# Changing an antibody Fv against a bacterial purine nucleoside phosphorylase

Target sequence: MIFDFSDKINQNGLKLIFSNAEESSILTKKSIVSMVQTHSTNIEMVNNKKLAYSNVDGIFSCNKNYALQVKTADCLPIFFVHEHENIFGVIHAGWKGLKNGIISKSSNLLKNHINDFNEITAFIGPSISQKNYEVKNEFIDYFGNKFIDKVEDKFFCNLKGVASSQLQKIGVKNIIDCNQCTYENNNYHSYRRNKTSKRMTGLIYYE

Starting Fv: VH: EVQLVESGGVLVKPGGSLKLSCAASGFTFSRYNMSWVRQTPEKRLEWVATIKSKRSPTYYTDDVKGRFTVSRDNARNNLFLQMSHLRSEDTGIYYCSRLNPGGILEFWGRGTTLTVSS VL: DIQMTQSPTSLSVSVGETVTITCRISENVGLFLAWYQQKEGKSPQLLVYAADILEDGVPSRFSGSGSGTQYSLKINSLQSEDFGNYYCQHYYKYPWTFGGGTKVEIK

Here is the predicted structure of the unmutated complex.
């Protein structure tokens, strides 16, 4: 099943899709750049000839001939596009990456290519919603009370809210949430729902 | 070291014209968006204009639209504010400022004083 | 235009006291809020951006907080060099607007 979010970003020729199939070669004819994601804050600029990056949770490209891939099952896939400059990217942001500064680190890379972050659009893809993301109380120390709901003796973290706040702090104003919960919609793979080893495949590319 | 030095502020009669300059040094001027901010005699701060690093687009506060033009010379590292139809309400200290990529007025010049009075 | 209301308009305080300045805003500006300090005879200087991030070189006794429509600047254990004017400013959308200022005087 393919979930097409391309119309959520007003960019000519841009494709932004998710699939519950793990084999991404059937989703596009473009050369696919992939990551072995480890919940790190490691981010790479795609270079010619390298299509796979180990121990990397974010990839950016100045070359529109590549498709950029992310794998998720509840963690946030965050896509970056620019209105004018030839740069786009994706990061995999779980609670560890958010706590340890993957969004701030993305800003440091982007500053080398972009002089005005008002021209960036960030898109938060399918991920776990707050009401389904039960956490322990130490998340208050990680992210503050603003992003934690206490319901009876349980705590629920708004990871999308954390990411949106961090994106605003680096200066990104155009933030789009697809409003899809991977836990609630059974067509998405969700680790929290059933401990699956299966992953959603997210792709961003220009046709 | 980032340096921003404004000049050209003088006494002008109402209806007059004046061009302010801002000389920039210590950074790659052509890579940064720039703004003009003024401070009234009552110490209020008012954003006046912003110009993108590539000279356009430009943005203005409503009070100055049609009267003020912001421009820049990237080869000579200068920012300009051309002002016409000056009013007593335009009296103040005019600062130029360098914006960071997030749109923050990160560095400010020393200011130049414009007085519009009969 | 986004209206910004700063309070108080002035404060008279002793060294070592804690000061809080509030900025109320007519609409939600998210985290696109900055604070500036202006000492007598000087140009404004950035203190805080993104509501709560200190500019490099700003002493840790300063802190920003808030989101949406209400923001605060706090000065813990005020020092003699902290007197002057303080301004909030949003950079959410054009036109950018400033608060009316808060004059902090040493008692």
């Amino acid at each position: 099943m393919i979930f097409d979010f391309s119309d959520k970003i007003n960019q000519n020729g841009l494709k932004l899709i998710f699939s519950n199939a793990e084999e991404s070669s059937i989703l596009t004819k473009k050369s696919i750049v992939s990551m072995v994601q480890t919940h790190s804050t490691n981010i790479e600029m795609v270079n010619n000839k390298k299509l796979a990056y180990s121990n990397v949770d974010g990839i950016f490209s100045c070359n529109k001939n590549y498709a950029l891939q992310v794998k998720t099952a509840d963690c946030l896939p965050i896509f970056f596009v620019h209105e004018h400059e030839n740069i786009f990217g994706v990061i995999h942001a779980g609670w560890k990456g958010l706590k340890n500064g993957i969004i701030s680190k993305s800003s440091n890379l982007l500053k080398n290519h972009i002089n005005d972050f008002n021209e960036i659009t960030a898109f938060i893809g399918p991920s776990i919603s707050q009401k389904n993301y039960e956490v322990k109380n130490e998340f208050i120390d990680y992210f503050g009370n603003k992003f934690i709901d206490k319901v009876e003796d349980k705590f629920f973290c708004n990871l999308k809210g954390v990411a949106s706040s961090q994106l605003q702090k680096i200066g990104v104003k155009n933030i789009i949430d697809c409003n899809q919960c991977t836990y609630e919609n059974n067509n998405y793979h969700s680790y929290r729902r059933n401990k699956t080893s299966k992953r959603m495949t997210g792709l961003i590319y220009y046709e | 070291e980032v340096q921003l030095v404004e000049s050209g502020g003088v006494l002008v009669k109402p209806g007059g014209s004046l061009k302010l300059s801002c000389a920039a040094s210590g950074f790659t001027f052509s890579r940064y968006n720039m703004s003009w901010v003024r401070q009234t005699p009552e110490k209020r701060l008012e954003w006046v204009a912003t110009i993108k690093s590539k000279r356009s687009p430009t943005y203005y506060t409503d009070d100055v639209k049609g009267r003020f033009t912001v421009s820049r010379d990237n080869a000579r590292n200068n920012l300009f504010l051309q002002m016409s139809h000056l009013r007593s309400e335009d009296t103040g200290i005019y600062y130029c400022s360098r914006l960071n990529p997030g749109g923050i007025l990160e560095f400010w010049g020393r200011g130049t004083t414009l007085t519009v009075s009969s | 235009d986004i209206q910004m209301t700063q309070s108080p308009t002035s404060l008279s305080v002793s060294v070592g006291e804690t000061v809080t300045i509030t900025c109320r805003i007519s609409e939600n500006v998210g985290l696109f809020l900055a604070w500036y300090q202006q000492k007598e005879g000087k140009s404004p200087q950035l203190l805080v951006y993104a509501a709560d991030i200190l500019e490099d070189g700003v002493p840790s006794r300063f802190s920003g907080s808030g989101s949406g429509t209400q923001y605060s600047l706090k000065i813990n254990s005020l020092q003699s060099e902290d007197f002057g004017n303080y301004y909030c400013q949003h950079y959410y959308k054009y036109p950018w607007t400033f608060g009316g200022g808060t004059k902090v005087e040493i008692k």

Binder residues carry H: for the heavy chain or L: for the light chain, while target residues have no prefix. Numbering is sequential along each chain and follows no antibody scheme. All structures and outcomes here are computed, with each design judged at its modelled interface, and none is measured.

The heavy chain meets the target where loop residues N115 and D116 lead into a helix holding F117 and E119. H:R31 and H:S53 hydrogen-bond to N115, H:N33 to D116, and H:P101 rests against N115 and F117. H:K52 forms salt bridges with D116 and E119, and H:K54 with E85 in another loop.

The light chain covers a helix bearing S165, Q168 and K169, and the loop from G171 to K173 after it. L:L31 and L:F32 lie across this surface, L:A50, L:D52 and L:I53 surround K169, and the backbones of L:Y91 and L:Y92 hydrogen-bond to K173. This design is the current lead as we begin.

## 1. L:L31I

L:L31, in CDR-L1, lies against S165, Q168 and K169 and makes a backbone hydrogen bond to Q168. With isoleucine there, the Fv is predicted to bind far more weakly. The model cannot place it reliably, so its contacts are unknown. Isoleucine is the same size as leucine but branches nearer the backbone, which suggests that shape matters here.

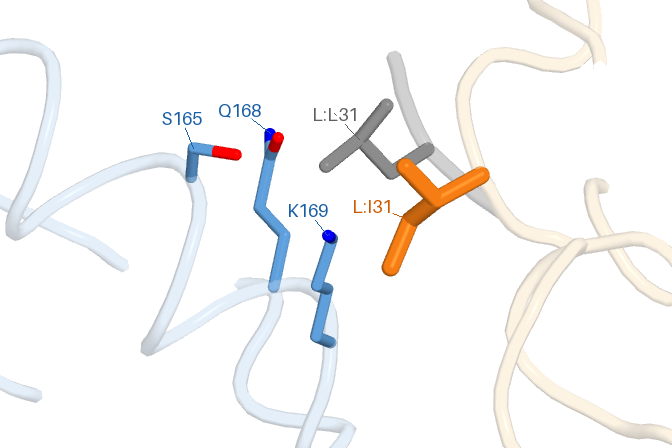
L:L31I beside S165, Q168 and K169, with the old side chain in gray, the new one in orange and target residues in blue. These views use one predicted model apiece and draw its polar contacts as dashes; only those that persist from model to model count as bonds in the text.

## 2. L:L31P

Proline replaces the same leucine on the target helix. This variant comes out far behind in the prediction, without a dependable binding position. Proline has no backbone NH and restricts the loop, and its ring probably cannot cover the surface leucine does.

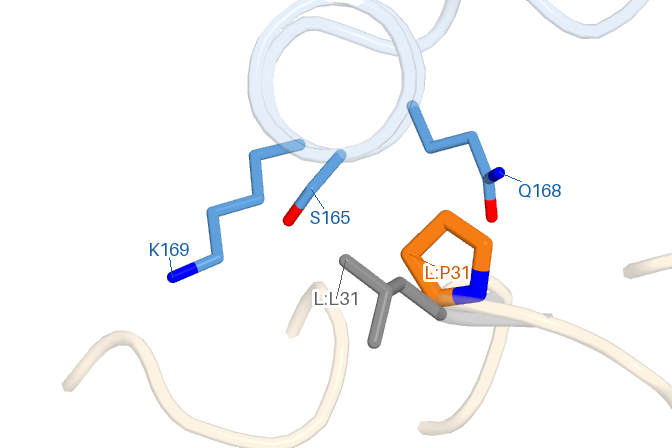
L:L31P laid onto the earlier design's pose, with S165, Q168 and K169.

## 3. L:L31K

The leucine touching S165, Q168 and K169 now becomes lysine. The modelled interaction gets much weaker, and the docking is uncertain. Lysine has length but lacks leucine's branched, nonpolar tip, and its charge may be unwelcome near K169.

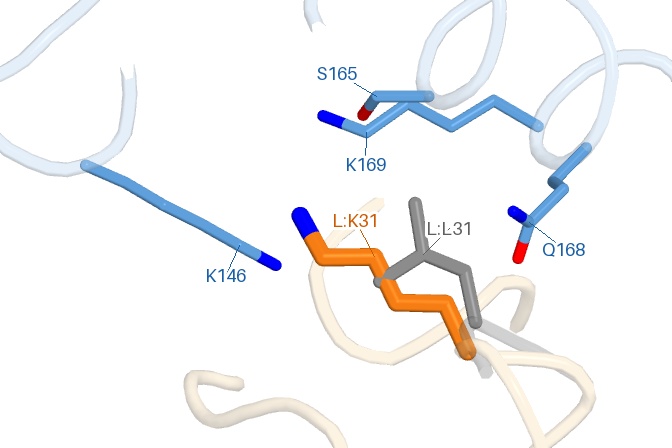
L:L31K laid onto the earlier design's pose, with K146, S165, Q168 and K169.

## 4. L:L31V

Valine offers the same helix a smaller hydrophobic group than L:L31. It is greatly inferior by the score, and no trustworthy complex emerges. Like isoleucine, valine is beta-branched, so hydrophobicity alone appears insufficient.

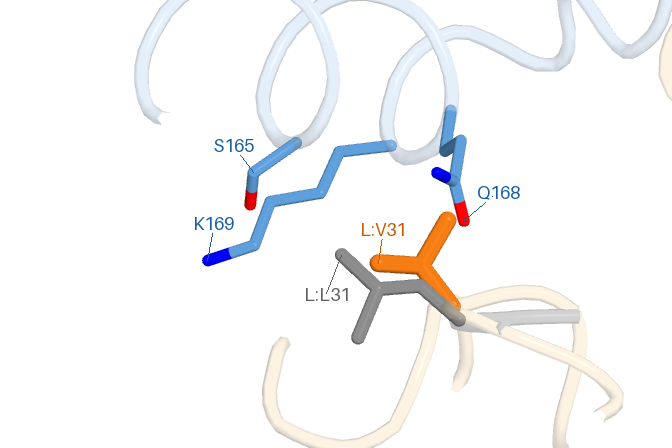
L:L31V next to S165, Q168 and K169, laid onto the earlier design's pose.

## 5. H:R31S, H:N33H and L:G30Q

H:R31 hydrogen-bonds to N115 through its backbone, H:N33 hydrogen-bonds to D116, and L:G30 only grazes Q168. Changed together, they leave the variant far behind in the prediction, its placement unresolved. Histidine might disturb the D116 bond, or glutamine might crowd CDR-L1, but the effects cannot be separated.

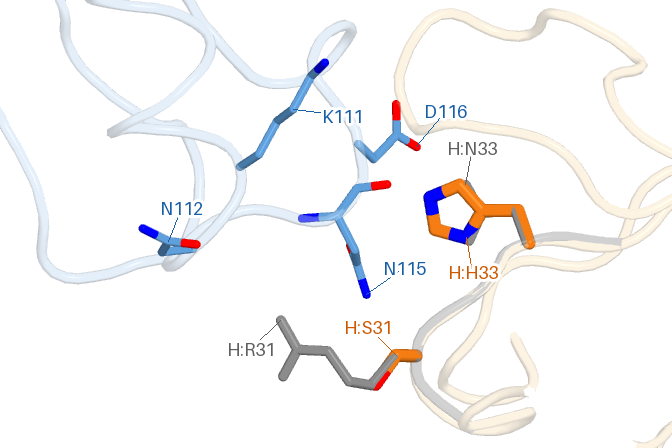
H:R31S and H:N33H laid onto the earlier design's pose, with K111, N112, N115 and D116.

## 6. L:L31T

Threonine puts a hydroxyl where L:L31 meets S165, Q168 and K169. The variant is predicted to bind much more weakly, with no settled orientation. A polar group might seem suited to serine and glutamine, but every replacement so far points toward a need for leucine's particular nonpolar shape.

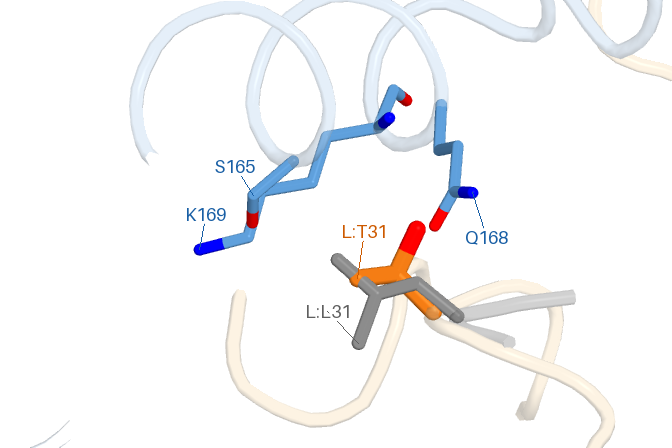
L:L31T with S165, Q168 and K169.

## 7. H:N33K

Lysine replaces the CDR-H1 asparagine that hydrogen-bonds to D116. The modelled interaction weakens sharply, leaving the contacts unreadable. Although lysine could in principle pair with aspartate, H:K52 already does so. The space may suit only a short, neutral side chain, which would also fit the histidine in variant 5.

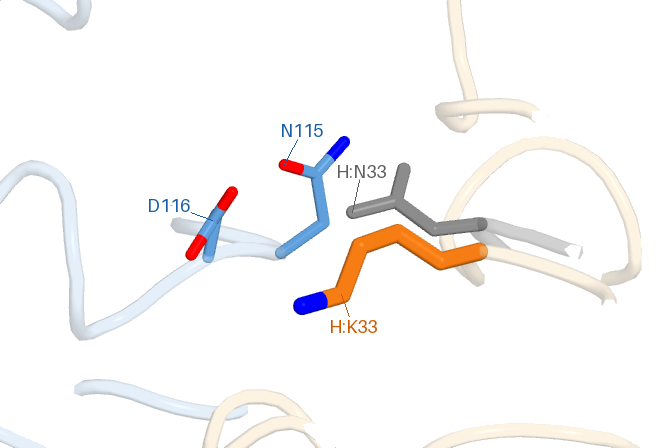
H:N33K with N115 and D116.

## 8. H:P57K

H:P57, in CDR-H2, has no lasting contact with the target. Its lysine variant comes out ahead in the prediction and becomes the current lead. The lysine makes no lasting contact either, but nearby H:R55 now rests against the target's H84. Removing proline may let the loop adjust, although that explanation is indirect.

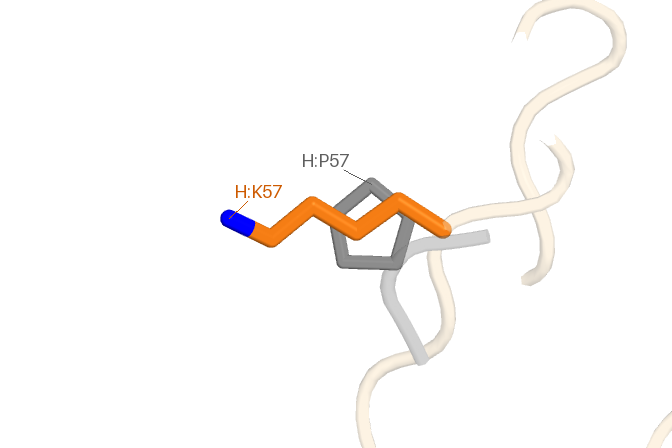
H:P57K, with no target residue close enough to be drawn.

## 9. L:F32R

In the current lead, the ring of L:F32 lies on Q168, G171 and K173. Arginine in its place is inferior by the score.

The arginine still touches G171 and K173, and hydrogen-bonds to N118 and the G171 backbone. L:Y92 also gains contact with K173. However, both position 32 and L:L31 lose their hold on Q168, and L:Y91 loses its backbone bond to K173. The new polar bonds apparently fail to repay the loss of a ring that seats its neighbours.

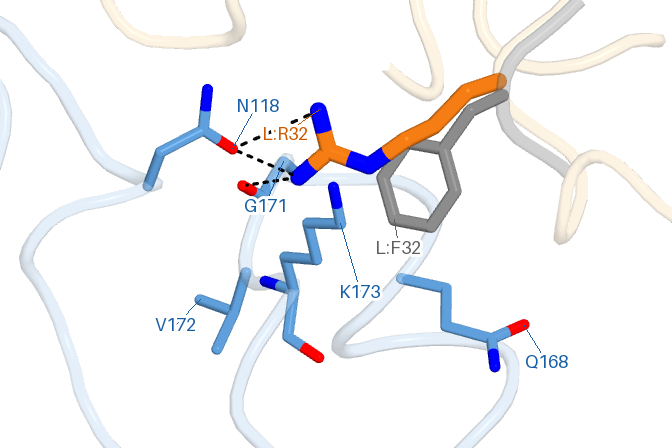
L:F32R among N118, Q168, G171, V172 and K173.

## 10. H:Y32F, L:G30A and L:Y91W

H:Y32 just brushes N115, L:G30 is marginally in touch with Q168, and the L:Y91 backbone hydrogen-bonds to K173. The combination is predicted to bind far more weakly and cannot be docked with confidence. A bulkier ring or the loss of a flexible glycine could shift a light-chain loop, but no single change can be blamed.

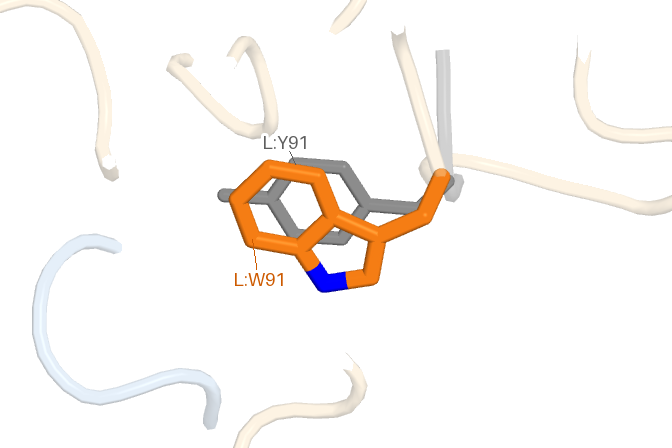
L:Y91W, with no target residue near enough to be drawn.

## 11. H:R31K, H:K54R and H:R55K

Each change here keeps a positive charge. H:R31 makes its backbone bond to N115, H:K54 lies against E85 in a salt bridge, and H:R55 touches H84. The variant comes out behind in the prediction.

H:K31 keeps the N115 bond, and H:R54 touches H84 while pairing with E85 and E119. Meanwhile H:K55 has no persistent contact, and H:K52 loses E119. The contacts are largely redistributed and do not clearly explain the decline.

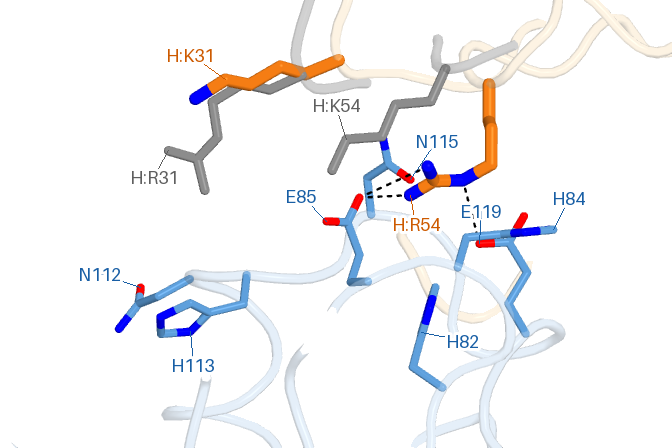
H:K54R and H:R31K with H82, H84, E85, N112, H113, N115 and E119.

## 12. H:P101N, L:D52Y and L:Y91F

H:P101 sits against N115 and F117, with a backbone-to-backbone hydrogen bond to F117. L:D52 forms a salt bridge with K169, and the L:Y91 backbone bonds to K173. The modelled interaction gets far weaker, and the binding arrangement is unreliable. Losing proline's rigidity or aspartate's charge could each be costly, though neither is tested alone.

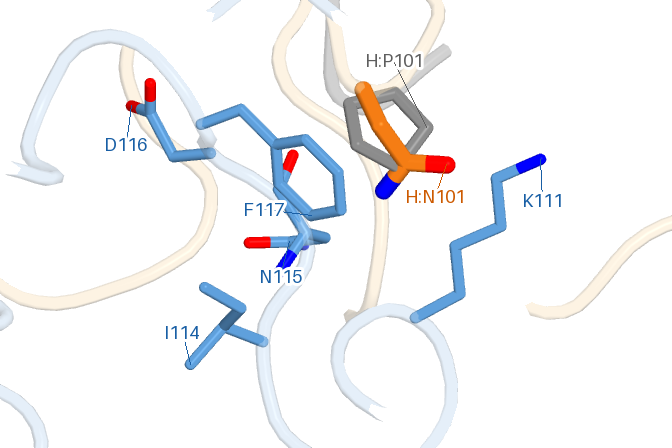
H:P101N with K111, I114, N115, D116 and F117.

## 13. L:L31A, L:D52N and L:Y91F

These changes affect the leucine on the target helix, the aspartate paired with K169, and the tyrosine whose backbone holds K173. The variant is far inferior by the score, with no credible placement. Shortening L:L31 is a plausible cause given the earlier single changes, but the other two may contribute.

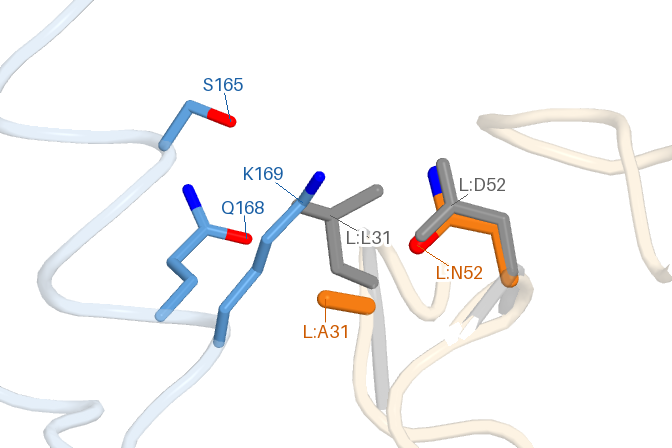
L:L31A and L:D52N laid onto the earlier design's pose, with S165, Q168 and K169.

## 14. H:G103D

H:G103, in CDR-H3, makes no consistent target contact. With aspartate there, the Fv is predicted to bind more tightly, and this variant becomes the current lead, retaining H:P57K.

The carboxylate forms a salt bridge with K173 and a hydrogen bond to N118, linking the two target patches. L:F32 also regains the V172 contact it had at the start. These gains seem to outweigh the like charge of nearby D116 and the loss of the bridge from H:K52 to E119.

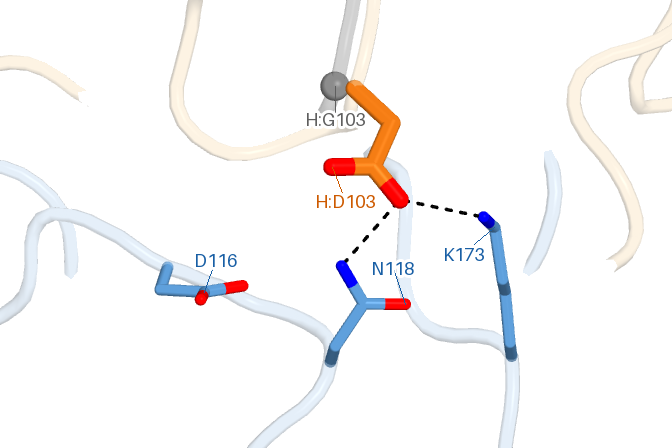
H:G103D with D116, N118 and K173.

## 15. H:D103F, L:F32Y and L:Y91P

H:D103 engages N118 and K173 near D116, L:F32 covers Q168 and G171 through K173, and the L:Y91 backbone bonds to K173. This variant falls far behind in the prediction, and its position on the target is in doubt. All three changes alter partners of K173, so disruption there is likely, but their shares are unknown.

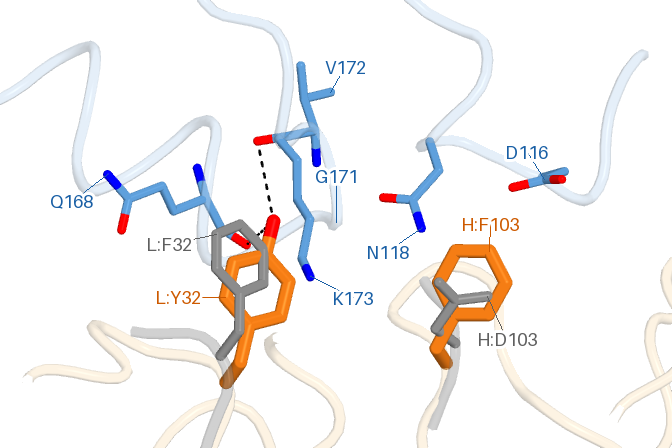
L:F32Y and H:D103F with D116, N118, Q168, G171, V172 and K173.

## 16. H:E106D, L:L33V and L:E55A

None of H:E106, L:L33 and L:E55 is in sustained contact with the target. With all three changed, the modelled interaction gets stronger, and the variant becomes the current lead. The new residues make no sustained contact either, so contacts do not explain the gain. Altered loop support is possible, and the credit belongs to the set.

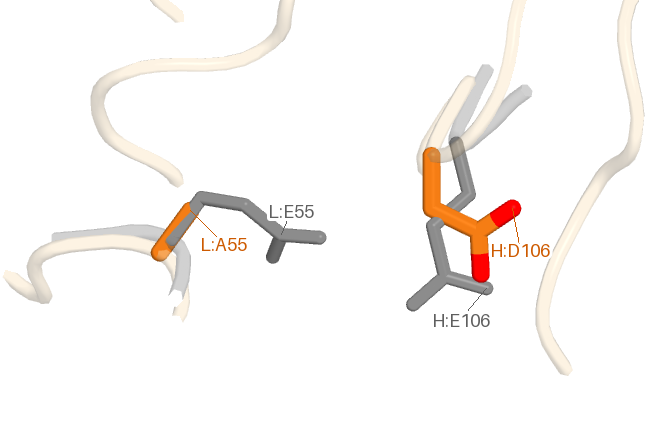
H:E106D and L:E55A, with no target residue close enough to be drawn.

## The resulting design

Variant 16 is the best overall, carrying H:P57K, H:G103D, H:E106D, L:L33V and L:E55A. It is predicted to bind far more tightly than the starting Fv, with a confidently modelled interface.

Final Fv: VH: EVQLVESGGVLVKPGGSLKLSCAASGFTFSRYNMSWVRQTPEKRLEWVATIKSKRSKTYYTDDVKGRFTVSRDNARNNLFLQMSHLRSEDTGIYYCSRLNPGDILDFWGRGTTLTVSS VL: DIQMTQSPTSLSVSVGETVTITCRISENVGLFVAWYQQKEGKSPQLLVYAADILADGVPSRFSGSGSGTQYSLKINSLQSEDFGNYYCQHYYKYPWTFGGGTKVEIK

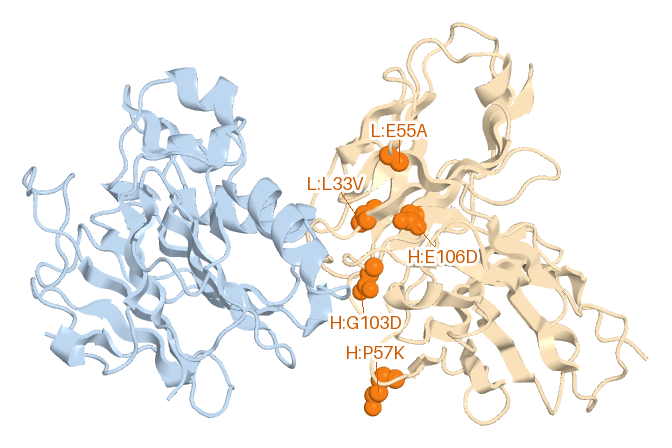
The whole final complex, with the target in pale blue, the binder in pale orange and the side chains that differ from the start as orange spheres.

## What this target wants from a binder

On the light chain, the predictions favor leucine at L:31 against S165, Q168 and K169, and phenylalanine at L:32 over Q168 and G171 through K173. They also support keeping L:D52 opposite K169 and L:Y91 beside K173, though these are only changed in combinations.

On the heavy chain, they favor a short amide at H:33 for D116 and an aspartate at H:103 for N118 and K173. The best design holds N115 and F117 with H:P101. It meets the acidic D116, E85 and E119 with H:K52, H:K54 and H:R55, the last now bridging both glutamates.

The predictions argue against replacing L:L31, even conservatively, against trading the L:F32 ring for arginine, and against lysine at H:33. Every computed gain comes from changing positions that had no stable target contact, while leaving the main contact residues in place.